Biochemist: The target is the ADP-ribose glycohydrolase OARD1 from Neognathae: MRTRRCGSTLILSRVLQVPPLSVSRTRFRGATEAFTIAHVTMATHVQEQGEQIKCVKGDLFSCPPTDALAHCISEDCRMGAGIAVLFKKKFGGVQELLDQQKKTGEVAVLQRDDRYIYYLITKKKVSHKPTYEDMRKSLEAMKTHCLNNGVTDISMPKIGCGLDRLDWDKVSAILGEVFEGTDIKITVYTL

The starting design is a 64-residue minibinder: DLYDELMNSLTEESRKILEELHEEDPEDAEYFIEDYFYMRYGDVLENPEEVWEEVKEEFKEDFQ

Where do they meet?

Structural biologist: The binder's third helix lies against target residues G82, I83, L86, G162 and L163, and reaches the terminal L191. Its second helix meets the target's V85, L86, K89 and K90. All structures and outcomes here are computed predictions, untested by experiment.

Biochemist: With M39Y, does the binder attach better than the starting design?

Structural biologist: No, it is predicted to attach far less well. M39, on the third helix, grazes the target's I83, P157, K158, C161 and G162. With tyrosine, the binder has no reliable placement, suggesting that a rigid ring cannot fit where flexible methionine does.

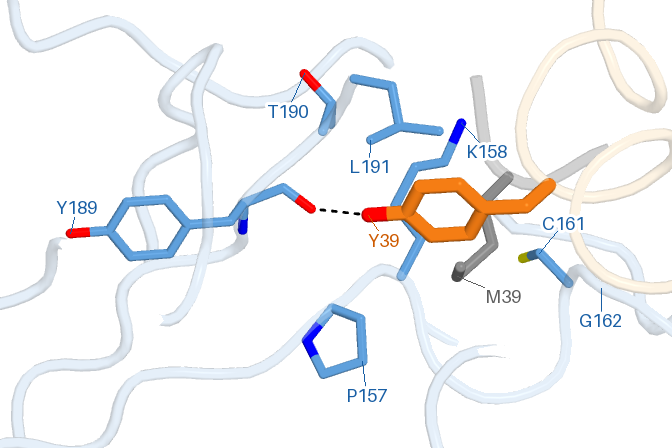
M39Y near target residues P157, K158, C161 and G162, with the old side chain gray, the new one orange and the target's residues blue. In every panel, a dashed line is a polar contact in that particular model; the description keeps to bonds found in a majority of the models.

Biochemist: Would the I17N mutant lose grip?

Structural biologist: Yes, its predicted grip loosens greatly. I17, on the second helix, rests against the target's L86 and K89, while the mutant finds no convincing pose. A polar amide is probably a poor partner for leucine and the hydrocarbon stem of lysine.

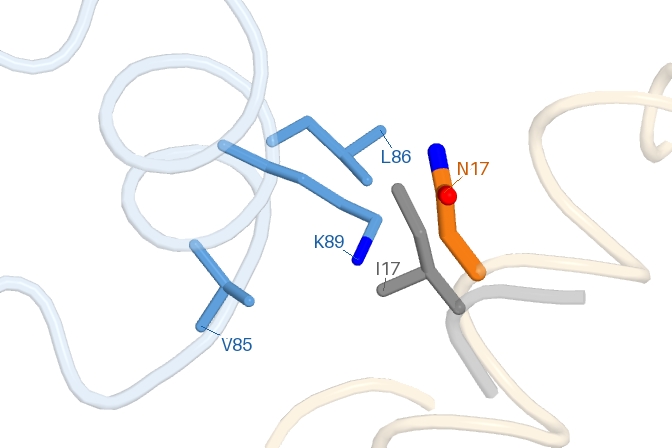
I17N beside target residues V85, L86 and K89.

Biochemist: True or false: Y36F would boost affinity.

Structural biologist: True, predicted affinity rises, making this the best design so far. Either ring reaches from the third helix to the target's I83 and L191, though the binder shifts position. Removing the hydroxyl may spare the cost of burying a polar group among hydrophobic side chains.

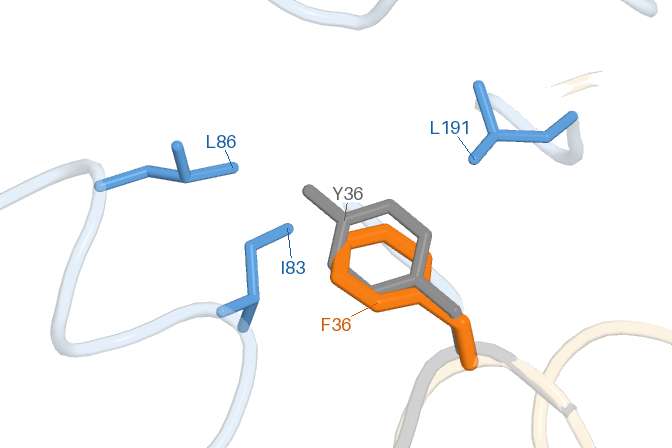
Y36F with target residues I83, L86 and L191.

Biochemist: Give me a call on adding F32Y: keep, cut, or indifferent?

Structural biologist: Cut; modelled binding worsens sharply. F32, a turn earlier on that helix, covers the target's G82 and L86, and tyrosine leaves no dependable pose. The added hydroxyl may lack room or a hydrogen-bond partner.

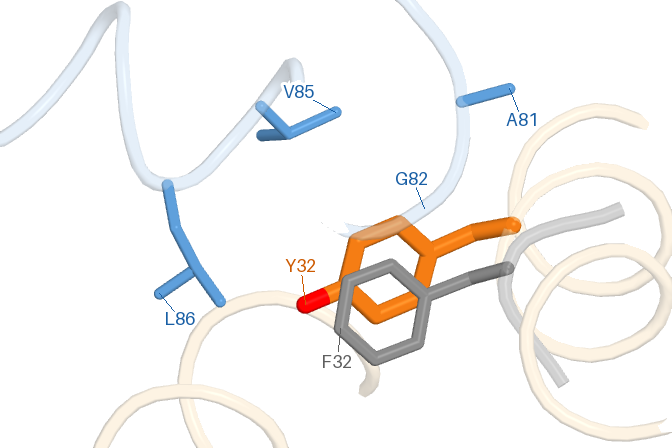
F32Y near target residues A81, G82, V85 and L86.

Biochemist: Does the S14F+D35Y mutant hold on more tightly?

Structural biologist: Seemingly not; its computed grip is far looser, and its placement uncertain. Beforehand, S14 on the second helix just brushes the target's L86. D35, on the third, sits against target G82 and L163 and hydrogen-bonds to the backbone of I83 and L163. Losing those bonds is a plausible cause, but either new ring could also crowd the interface.

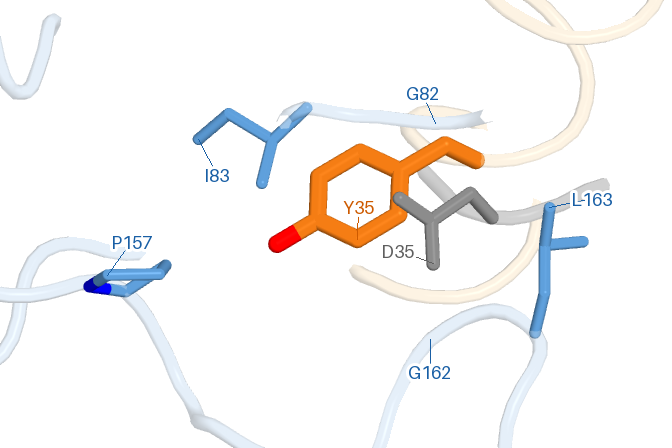
D35Y among target residues G82, I83, G162 and L163.

Biochemist: After Y31E, does the binder attach better?

Structural biologist: Yes, it is predicted to attach far better, and this becomes the best design so far. Both side chains lean from the third helix onto the target's L163, and the pose changes. That contact does not explain the gain, though shedding the ring may let the helix settle more favorably.

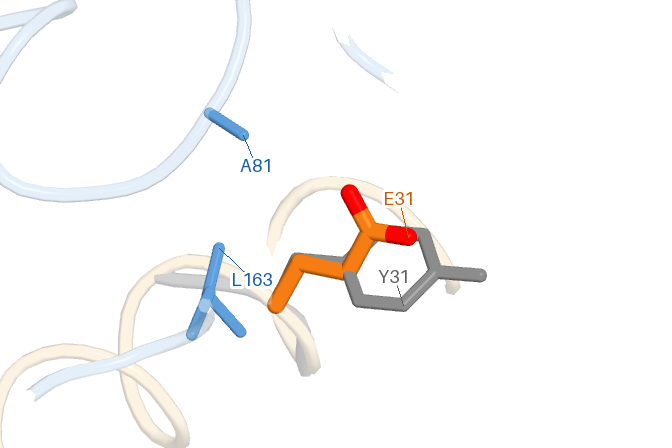
Y31E beside target residues A81 and L163.

Biochemist: Would adding I17V loosen the grip?

Structural biologist: No, the grip is expected to tighten, so V17 is carried forward. Valine keeps isoleucine's contacts with target L86 and K89. Unlike asparagine it stays hydrophobic, and its smaller size may fit more comfortably.

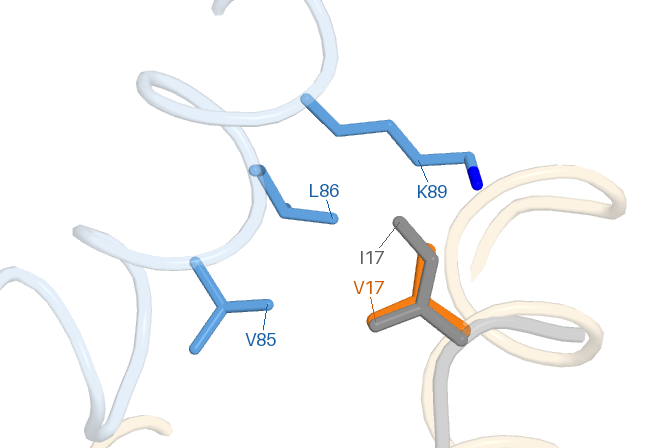
I17V with target residues V85, L86 and K89.

Biochemist: True or false: M39I would raise affinity.

Structural biologist: False; predicted affinity falls steeply. In the best design so far, M39 nestles against the target's I83 and K158, whereas isoleucine only skims K158, C161, G162 and T190. Binder residues S9, E31 and D43 also lose their respective contacts with target L191, L163 and W168. With tyrosine failing too, this spot seems to need a long, unbranched chain.

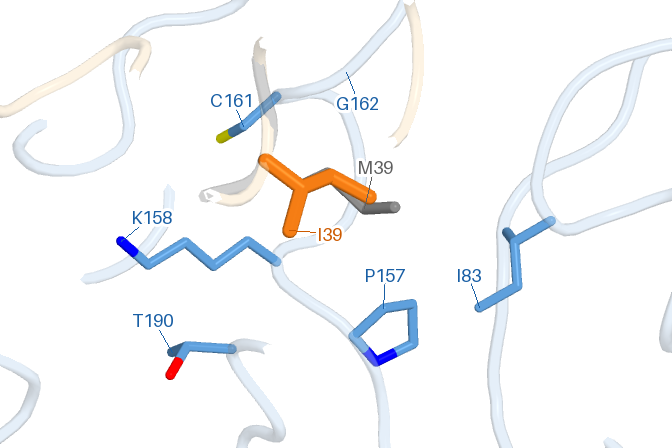
M39I near target residues I83, K158, C161, G162 and T190.

Biochemist: What is your call on E34K+F36I?

Structural biologist: Cut; computed binding is much worse. On the third helix, K34 still touches target L163, but E34's salt bridge to target R165 is gone. F36 by now reaches target L86 as well as I83 and L191, and isoleucine misses L86. Binder E31 loses target L163, and binder R40 its hydrogen bond to L191. New contacts from binder M39 and E49 to target G162 and R165, respectively, do not compensate. Either mutation could be responsible.

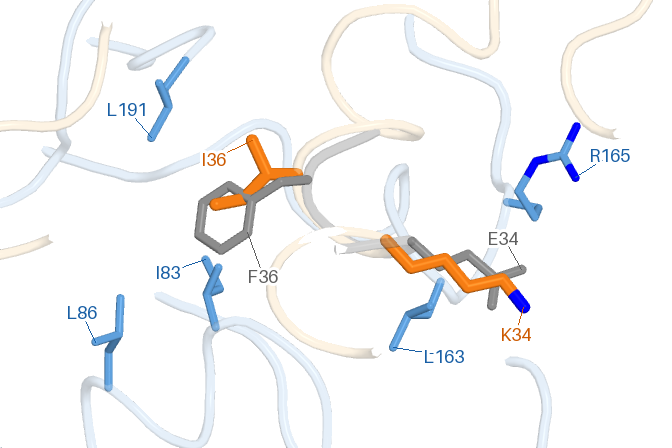
E34K+F36I with target residues I83, L86, L163, R165 and L191.

Biochemist: Does the E31Y mutant hold on more tightly?

Structural biologist: Seemingly not; the modelled grip loosens greatly. Glutamate rests on target L163, while the restored tyrosine only grazes A81, G82 and L163. The binder moves, its M39 leaving target I83 and its D43 leaving target W168. This supports the idea that position 31 influences how the whole helix sits.

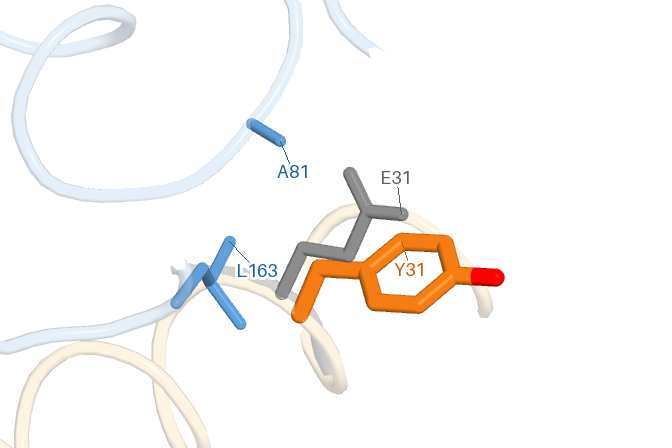
E31Y near target residues A81 and L163, with the old binder laid onto the new pose.

Biochemist: Does D35L make the binder attach better?

Structural biologist: No, predicted attachment is far weaker, with no trustworthy pose. Leucine is close to aspartate in size, but its side chain cannot hydrogen-bond to the target backbone at I83 and L163. Those bonds probably anchor the helix.

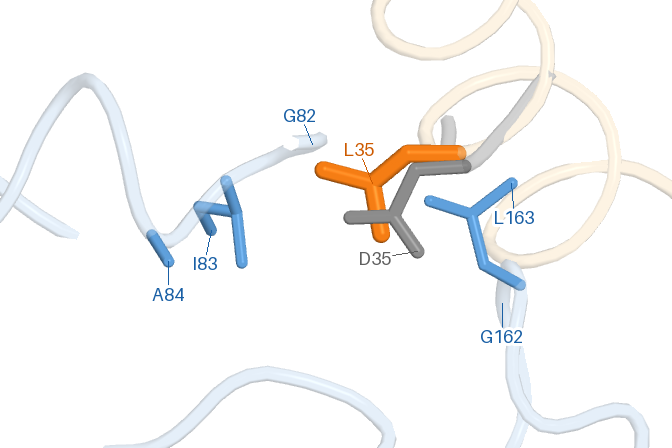
D35L near target residues G82, I83, G162 and L163, with the mutant laid onto the earlier design's pose.

Biochemist: Would the S9Y mutant lose grip?

Structural biologist: Yes, its grip is predicted to loosen. S9, on the first helix, touches the target's L191, and so does tyrosine. The contacts offer no clear explanation.

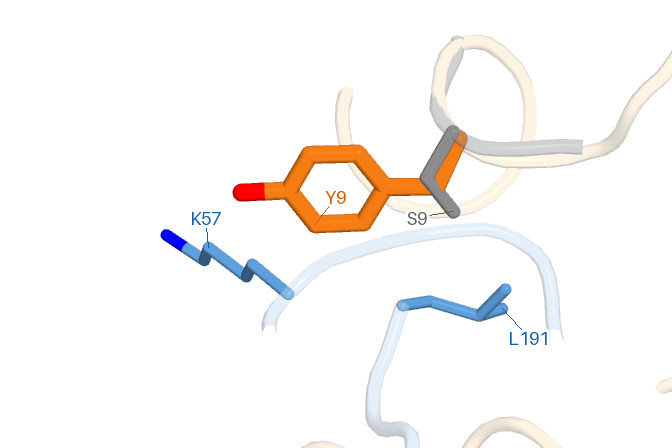
S9Y beside target residues K57 and L191.

Biochemist: True or false: F36L would boost affinity.

Structural biologist: False; computed affinity drops a long way. Phenylalanine spans the target's I83, L86 and L191, while leucine retains only L191. Being hydrophobic is apparently insufficient without the ring's reach and shape.

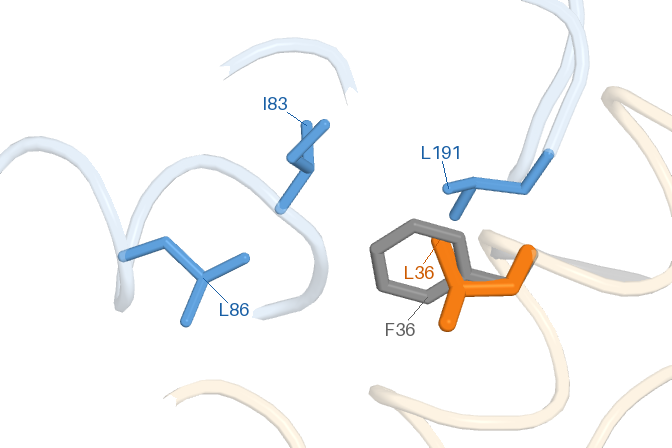
F36L with target residues I83, L86 and L191.

Biochemist: And F36W: keep, cut, or indifferent?

Structural biologist: Cut; predicted binding is far worse. Tryptophan also retains only target L191, and the binder shifts. Its L10 gains contact with L191 and its T11 hydrogen-bonds to target D59, but its E31 and M39 come away from target L163 and I83. The larger ring seems to displace the third helix.

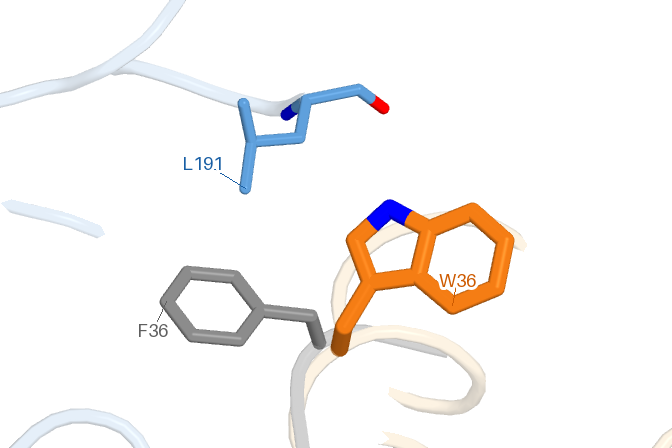
F36W beside target residue L191, with the old binder laid onto the new pose.

Biochemist: Does the S9W mutant hold the target more tightly?

Structural biologist: Seemingly not; its expected grip is much looser. Tryptophan keeps serine's contact with target L191 and adds K57, so touching more residues is no guarantee of improvement. Together with S9Y, this suggests that bulk is unwelcome here.

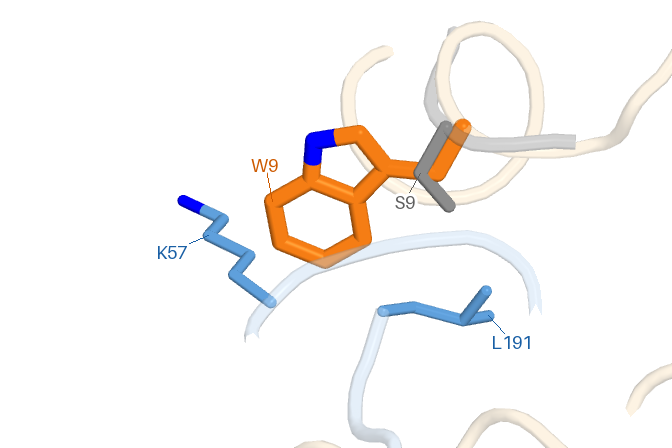
S9W near target residues K57 and L191.

Biochemist: After Y38F+R40K, does the binder attach better?

Structural biologist: Yes, modelled attachment improves, giving a new best design so far. Both third-helix positions keep their partners. F38 lies against target G162 and R165, while K40 touches target L191 and hydrogen-bonds to its backbone, still near the like charge of target K57. Binder M39 gains target P157, and E49 on the fourth helix forms a salt bridge with target R165. These additions may help, but neither mutation can be credited alone.

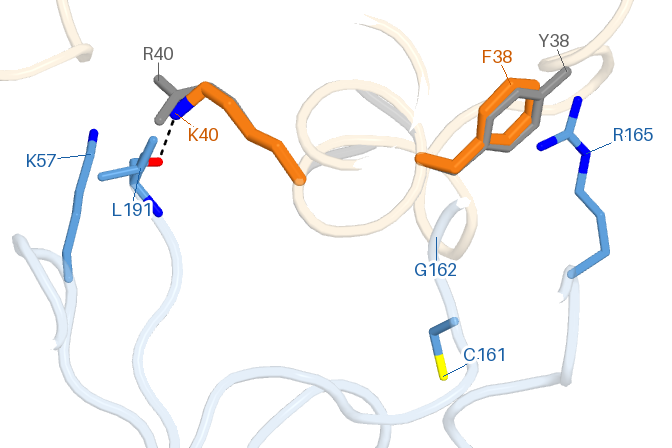
Y38F+R40K with target residues K57, G162, R165 and L191.

Biochemist: Would D35N+K40E loosen the grip?

Structural biologist: Yes, the predicted grip loosens. N35 still touches target G82 and L163 and bonds to L163's backbone, but loses the bond to I83. E40 keeps the contacts with target L191 and removes the like-charge pairing with K57. Binder F36 also loses target L86, and binder M39 loses I83. Weaker anchoring may outweigh any relief from repulsion, though the two effects cannot be separated.

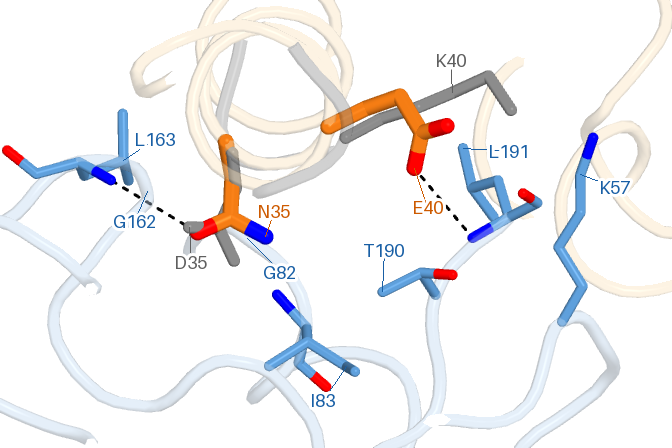
D35N+K40E among target residues K57, G82, I83, L163 and L191.

Biochemist: Which design is best overall?

Structural biologist: The one carrying I17V+Y31E+Y36F+Y38F+R40K, which has a confidently modelled interface and is predicted to bind far better than the start: DLYDELMNSLTEESRKVLEELHEEDPEDAEEFIEDFFFMKYGDVLENPEEVWEEVKEEFKEDFQ

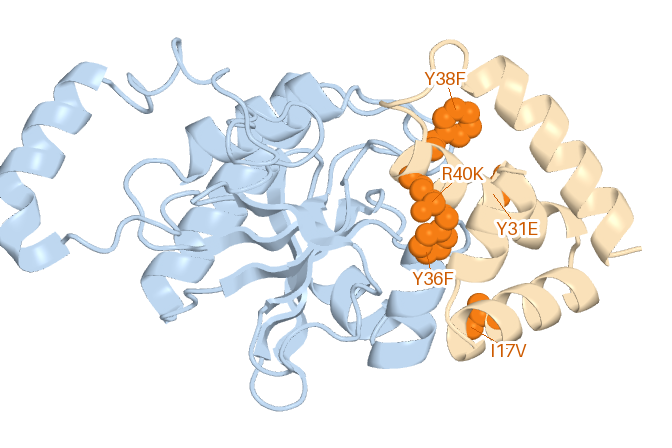
The final complex, with the target pale blue, the binder pale orange and the side chains that differ from the start as orange spheres.

Biochemist: What does this target want from a binder?

Structural biologist: The predictions favor a third helix with aspartate at 35, bonded to the target backbone at I83 and L163, surrounded by closely fitted hydrophobic side chains: phenylalanine at 32 and 36, and flexible methionine at 39. They prefer glutamate to tyrosine at binder position 31, a small hydrophobic valine at 17, and F38 with K40 as a pair.

Around the edge, the binder's acidic E13, E20 and D43 pair with target K90, K89 and K158, and its E34 and E49 with R165, although no mutant isolates those salt bridges. On the binder, the predictions argue against large rings at 9, asparagine at 17, ring hydroxyls at 32 or 36, aliphatic chains or tryptophan at 36, branching or a ring at 39, and giving up the hydrogen bonds at 35.